A methionine on a helix of the EthD domain-containing protein from Alternaria lay at the heart of the site, with a glutamine beside it and a leucine on a nearby strand. The binder was a nanobody, numbered here sequentially rather than by an antibody scheme. All structures and binding outcomes came from computation, and none was measured.

Target sequence: MPGATAIVLYPRKEGSTFDKEYYLKTHMPLAMKHWGPHGLKSYAVSELSADGPYSISSVMEFDSQEAVGKAMQDPGTKEIMDDVKNFTNSEPILVHGNIIGTS

Starting nanobody: QLQLVESGGGLVQAGGSLRLSCTASGSTWIMGWFRQGPGKEREFVASIDVEGGSTYYVDSVKGRFTISRDNAKNTLYLQMNSLKSEDTAVYYCAAIDFVNSRLRFHWGKGTRVTVSS

Computed backbone of the complex, before any changes:
């Protein structure tokens, strides 16, 4: 079964802040707690190069695009989104789509 | 800006039924209902996906409340049966849209439901 990717990007702006320790130790485990049952399989968090428009990315693999939609419906999704203020003043961007190839 | 307008609240006897409606000014991805009881924080009640096939309910309303939507009318419904006094709350329509790669939560102004014993 082809899976899906969901990518969260945090824009780099003057005055933006990002608490990486909180994100890795609290926020992402919270996301896995709520979205794991809906098919979130794994995630990778990257600190992006300083010359680009984004500072942090989270690349998430889901079982399918349907699983991404089900994850968004979980009641814990509000808790995950409300937690963003605890680690950043940046408003994240989400992109997602079907995986059409792997190596 | 997406607008959400709720209707259908009112006073109802315990054991009774009430149907809430919420009309959205445009297309949404996920819609749902939250409620805020006297002196309590706003809590999740139910949600439904864009296709209408996938629904979620808080345990306290399972089997009594039914969420549905009509995308042709951009309208969300909550059928509330077997109402209890603890269901007394302001009920808020909520929607997530996905515009320009950003998730946005939108809230209606709420509709009051009072369940008398």
């Amino acid at each position: 079964m082809p899976g899906a990717t969901a990518i969260v990007l945090y824009p780099r702006k003057e005055g933006s802040t990002f608490d990486k320790e909180y994100y890795l130790k609290t926020h992402m485990p919270l996301a896995m707690k709520h979205w794991g049952p809906h098919g979130l399989k794994s995630y990778a968090v990257s600190e992006l190069s300083a010359d680009g428009p984004y500072s942090i990315s989270s690349v998430m693999e889901f079982d399918s695009q349907e699983a991404v939609g089900k994850a968004m419906q979980d009641p814990g999704t509000k808790e995950i989104m409300d937690d963003v203020k605890n680690f950043t003043n940046s408003e994240p961007i989400l992109v997602h789509g079907n995986i059409i190839g792997t190596s | 800006q997406l607008q959400l307008v709720e209707s259908g609240g009112g006073l109802v006897q315990a054991g009774g039924s009430l149907r809430l409606s919420c009309t959205a000014s445009g297309s949404t991805w996920i819609m749902g209902w939250f409620r805020q009881g006297p002196g309590k924080e706003r809590e999740f009640v139910a949600s439904i996906d864009v296709e209408g096939g996938s629904t979620y309910y808080v345990d306290s309303v399972k089997g009594r409340f039914t969420i549905s939507r009509d995308n042709a009318k951009n309208t969300l419904y909550l059928q509330m049966n077997s109402l209890k006094s603890e269901d007394t709350a302001v009920y808020y329509c909520a929607a997530i849209d996905f515009v320009n790669s950003r998730l946005r939560f939108h809230w209606g102004k709420g509709t009051r439901v009072t369940v008398s014993s």

The first candidate put glycine in place of the nanobody's Tyr56, and computed binding went down. The tyrosine, just past the second binding loop, had hydrogen-bonded to target His38 and rested against both it and target Gln73. With glycine, the complex could not be modelled reliably. Losing the ring or loosening the backbone may have been responsible.

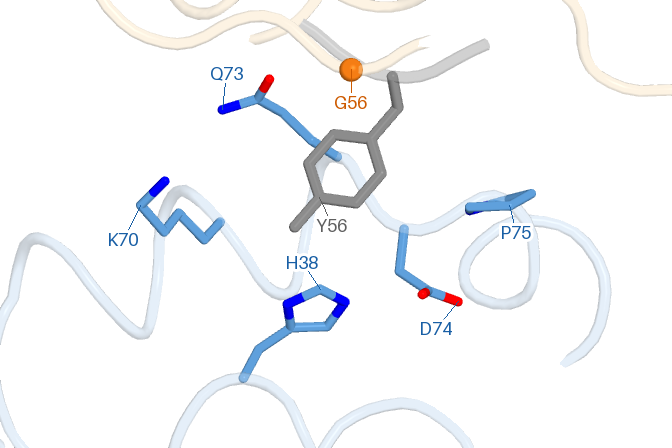
Glycine in place of Tyr56, with the old side chain gray, the new residue orange and target His38, Lys70, Gln73, Asp74 and Pro75 blue. The close-ups each come from a single predicted structure, whose polar contacts are dashed; the discussion ignores those that don't recur across predictions.

Valine in place of Ile30, in the first binding loop, was predicted to be helpful. Isoleucine had touched target Gln73, whereas valine also reached target Met72, although binder Phe34 lost contact with target Lys78. The smaller branched side chain perhaps sat more comfortably against the helix. This candidate became the running best.

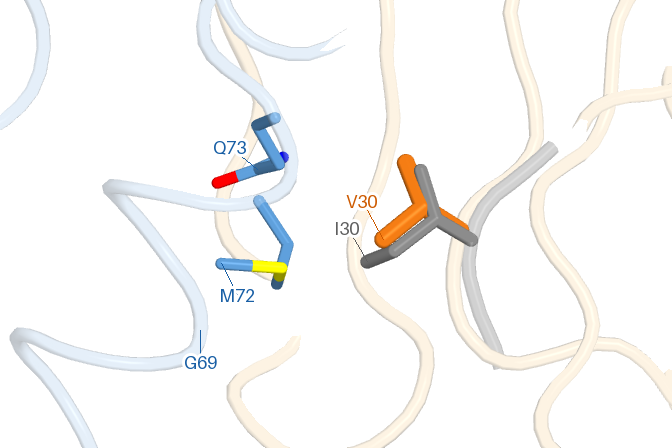
Valine in place of Ile30, beside target Gly69, Met72 and Gln73.

With serine in place of Asp97, predicted binding was stronger, and the swap was kept. Neither residue, early in the third binding loop, made a lasting contact with the target. Elsewhere, binder Tyr56 shifted from target Pro75 toward His38, Gln73 and Asp74, and binder Ser101 left target Ile93. The benefit was presumably indirect.

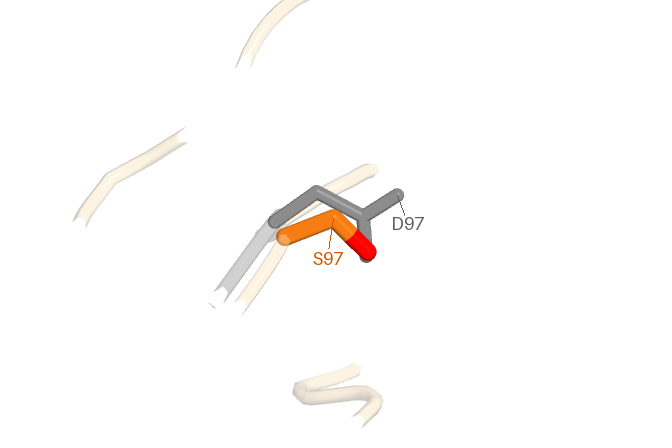
Serine in place of Asp97, with no target residue near enough to draw.

The next candidate combined serine in place of Leu103 with histidine in place of Arg104, and computed binding went down sharply. In the running best, the leucine had nestled among target Met72, Met81 and Leu94, while the arginine formed a salt bridge with target Glu91. The candidate had no dependable bound arrangement. It gave up hydrophobic bulk and a positive charge together, so neither swap could be blamed alone.

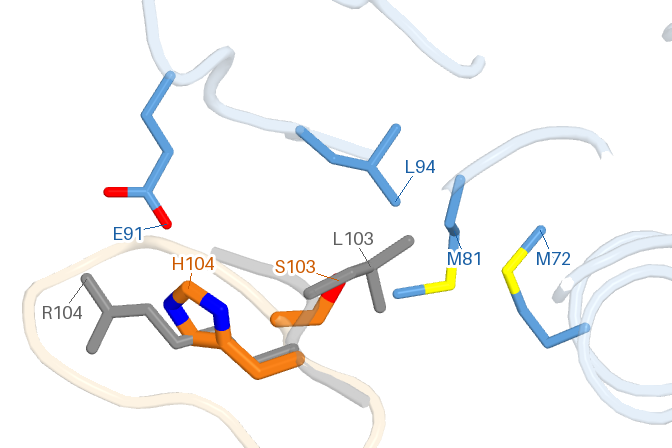
Serine in place of Leu103 and histidine in place of Arg104, overlaid on the earlier pose with target Met72, Met81, Glu91 and Leu94.

A candidate with glutamate in place of Asp49 and methionine in place of Leu103 was predicted to bind much more tightly. Aspartate had only grazed target Gln73, but the longer glutamate lay against it and target Gly69. Methionine kept the leucine's hydrophobic partners. Binder Trp29 gained contact with target Leu94, and binder Ser54 with target Lys70, while binder Tyr56 traded target His38 and Gln73 for Pro75. Either longer reach at position 49 or a more adaptable fit at 103 could have contributed, and both swaps passed into the running best.

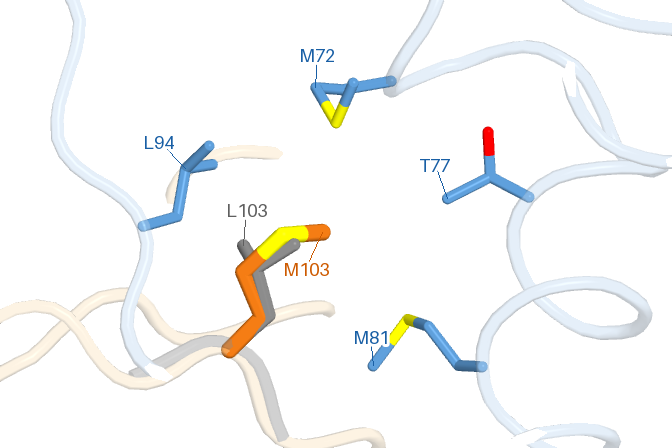
Methionine in place of Leu103, among target Met72, Thr77, Met81 and Leu94.

Aspartate in place of Ser54, in the second loop, was predicted to be harmful. Serine had touched target Lys70 and hydrogen-bonded to target Gln73. Aspartate did neither and brought its negative charge near target Glu66, so repulsion probably added to the cost of the missing bond.

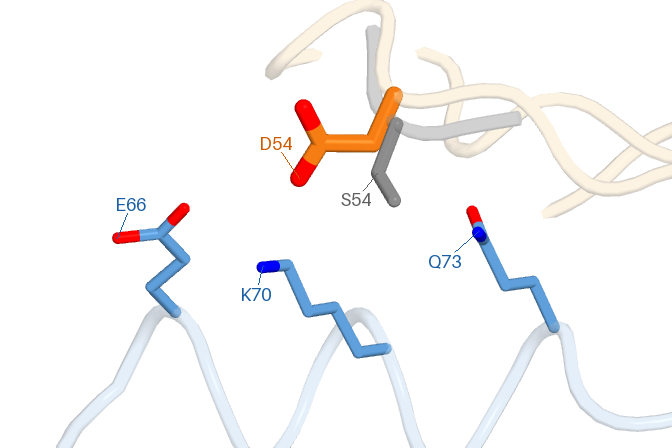
Aspartate in place of Ser54, near target Glu66, Lys70 and Gln73.

Predicted binding was weaker with isoleucine in place of Phe98. The third-loop ring had spanned target Leu94 and His96, and isoleucine reached only the leucine. Binder Ser101 also lost a hydrogen bond to the backbone of target Leu94, though it gained contact with target Ile93. Branching so close to the backbone may have disturbed how the loop met the strand.

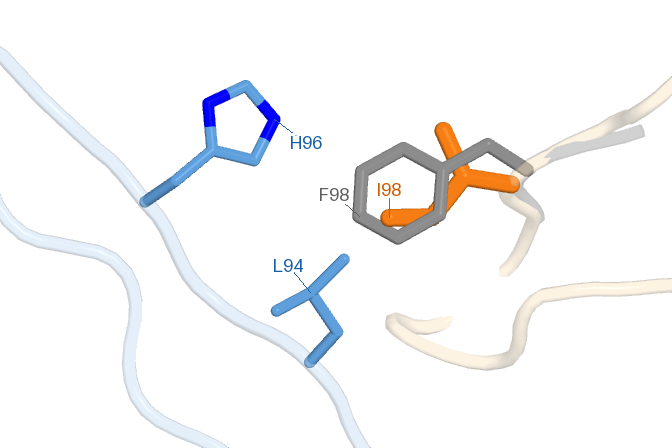
Isoleucine in place of Phe98, with target Leu94 and His96.

Leucine in place of Glu49 made computed binding go up. It stayed against target Gly69 but gave up target Gln73, which gained a hydrogen bond from binder Ser47. Binder Ser54 meanwhile lost contact with target Lys70. A nonpolar side chain plausibly suited the bare helix surface at the glycine while leaving the glutamine to a polar partner. The running best now carried Leu49.

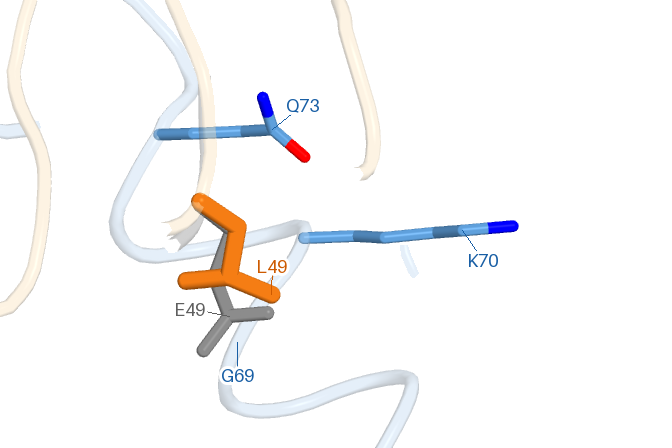
Leucine in place of Glu49, facing target Gly69, Lys70 and Gln73.

Leucine in place of Phe98 left predicted binding about the same. Like isoleucine, it touched target Leu94 and missed His96, so that missing contact alone was unlikely to explain the isoleucine result. Here binder Ser101 kept its hydrogen bonding to the strand, although binder Met103 slipped off target Leu94. The running best retained phenylalanine.

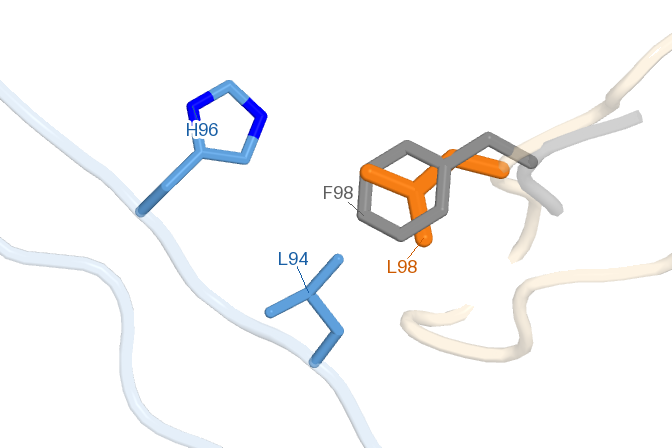
Leucine in place of Phe98, with target Leu94 and His96.

With glutamate in place of Phe105, the nanobody was predicted to bind more weakly. The ring, late in the third loop, had lain against target Lys78. Glutamate formed a salt bridge with that lysine but also approached target Asp82. An ion pair beside a like charge was apparently a poor exchange for nonpolar contact.

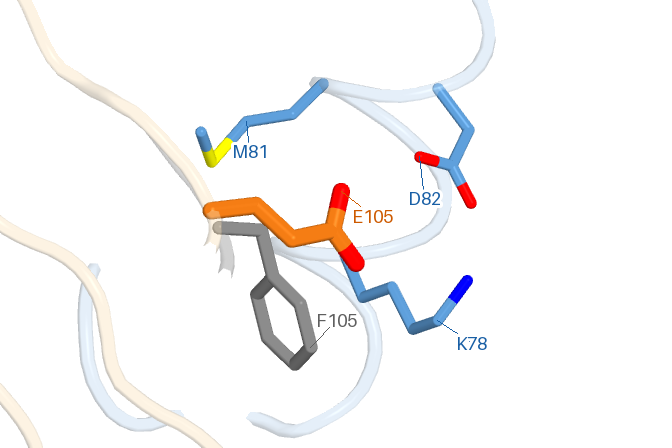
Glutamate in place of Phe105, near target Lys78, Met81 and Asp82.

Glycine in place of Ser101, together with tyrosine in place of Arg102, was predicted to be harmless but no improvement. Glycine preserved the backbone-to-backbone hydrogen bond with target Leu94, while the serine's additional bond disappeared. Tyrosine covered target Glu91 and Ile93 as arginine had, without the salt bridge. Backbone pairing and surface coverage seemed to suffice here, though the swaps could have offset each other. Neither was kept.

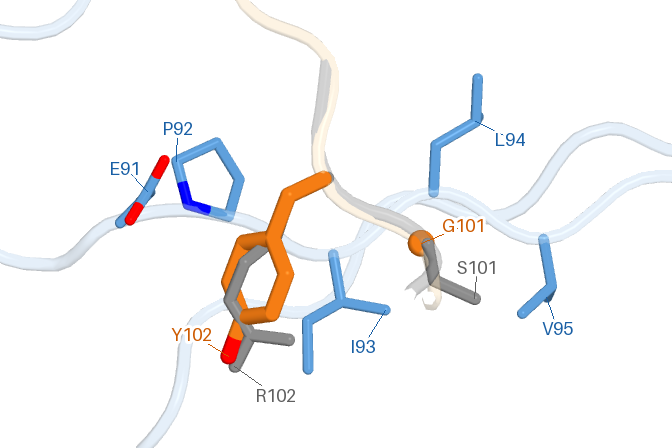
Glycine in place of Ser101 and tyrosine in place of Arg102, along target Glu91 through Val95.

Arginine in place of Phe105 made predicted binding far weaker. It still lay against target Lys78 and also reached target Met81, and binder Phe34 regained contact with the lysine. These added contacts did not explain the drop. Since glutamate had also fared poorly, the position probably preferred an uncharged ring to a charge of either sign.

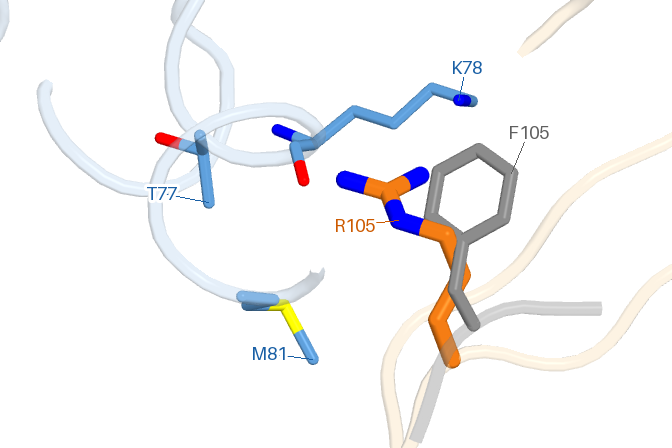
Arginine in place of Phe105, near target Thr77, Lys78 and Met81.

Computed binding went down steeply with histidine in place of Leu49. Contact with target Gly69 remained, but binder Ser47 lost the hydrogen bond to target Gln73 that had arrived with leucine. The rigid, polar ring may have fitted this part of the helix less well than an aliphatic side chain.

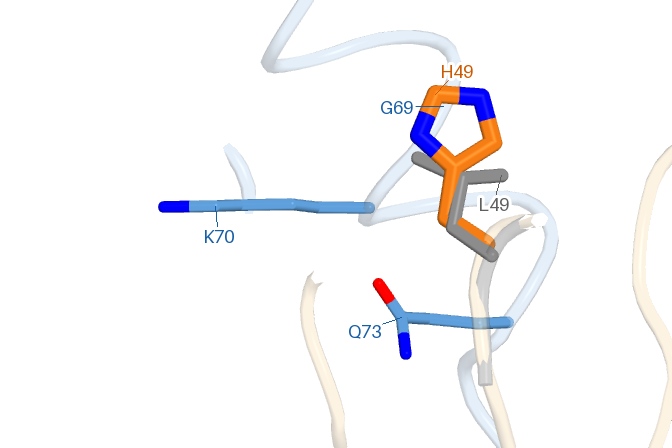
Histidine in place of Leu49, facing target Gly69, Lys70 and Gln73.

A candidate with arginine in place of Ser101 was predicted to bind about as tightly as the running best. Arginine kept the main-chain pairing with target Leu94 and exchanged the serine's extra hydrogen bond for contact with target Ile93 and Val95. As with glycine, the backbone appeared to matter more than the side chain. Serine stayed.

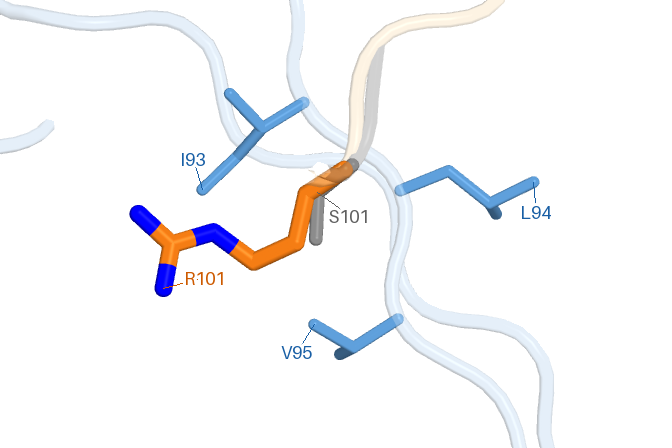
Arginine in place of Ser101, alongside target Ile93, Leu94 and Val95.

Threonine in place of Arg104 left computed binding essentially level and was not carried forward. The salt bridge to target Glu91 vanished and threonine only brushed target Met81, while binder Arg102 gained a hydrogen bond to that glutamate's backbone. This tolerance suggested that serine at 103 had been the costlier half of the earlier pair, although histidine at 104 was never tried alone.

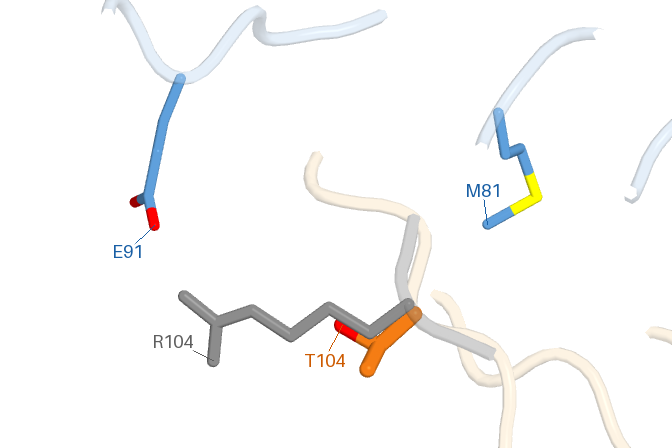
Threonine in place of Arg104, with target Met81 and Glu91.

Isoleucine in place of Val30, restoring the starting residue, was predicted to be very harmful. Both side chains touched target Met72 and Gln73, so reaching the methionine could not by itself explain the preference for valine. However, binder Ser47 and Ser54 lost hydrogen bonds to target Gln73, binder Phe98 left target His96, and binder Arg102 came near the like charge of target Lys13. The extra carbon may have nudged the whole nanobody out of position.

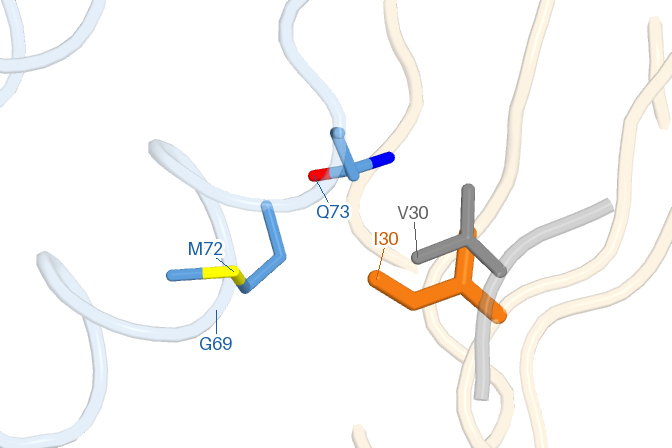
Isoleucine in place of Val30, beside target Gly69, Met72 and Gln73.

The best design overall differed from the start by Val30, Leu49, Ser97 and Met103. It was predicted to bind far more tightly than the starting nanobody, and its interface was modelled with confidence.

Final nanobody: QLQLVESGGGLVQAGGSLRLSCTASGSTWVMGWFRQGPGKEREFVASILVEGGSTYYVDSVKGRFTISRDNAKNTLYLQMNSLKSEDTAVYYCAAISFVNSRMRFHWGKGTRVTVSS

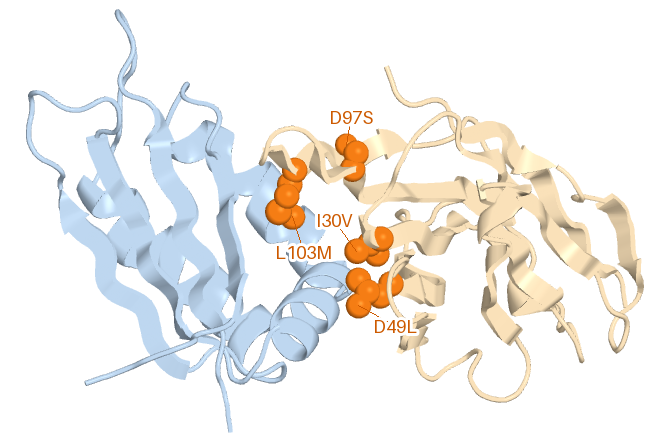
The whole final complex, with the target pale blue, the binder pale orange and the side chains that differ from the start as orange spheres.

The predictions favored a binder that covered target Met72, Met81 and Leu94 with hydrophobic side chains: tryptophan at binder position 29, methionine or perhaps leucine at 103, and phenylalanine or leucine at 98. Along the helix, they favored a compact valine at 30 and an aliphatic leucine at 49, with binder Ser47 and Ser54 hydrogen-bonding to target Gln73. Aromatic residues completed the surface, with binder Phe44 and Tyr56 against target Pro75, and binder Phe105 and Trp107 against target Lys78. Serine was preferred to aspartate at binder position 97. Position 101 tolerated different side chains while its backbone stayed paired with the strand, and either salt bridge to target Glu91 appeared dispensable when the other arginine remained.

The binder changes that the predictions disfavored were a charge at 105, an acid at 54, histidine at 49, isoleucine at 30 or 98, glycine at 56, and serine at 103 combined with histidine at 104.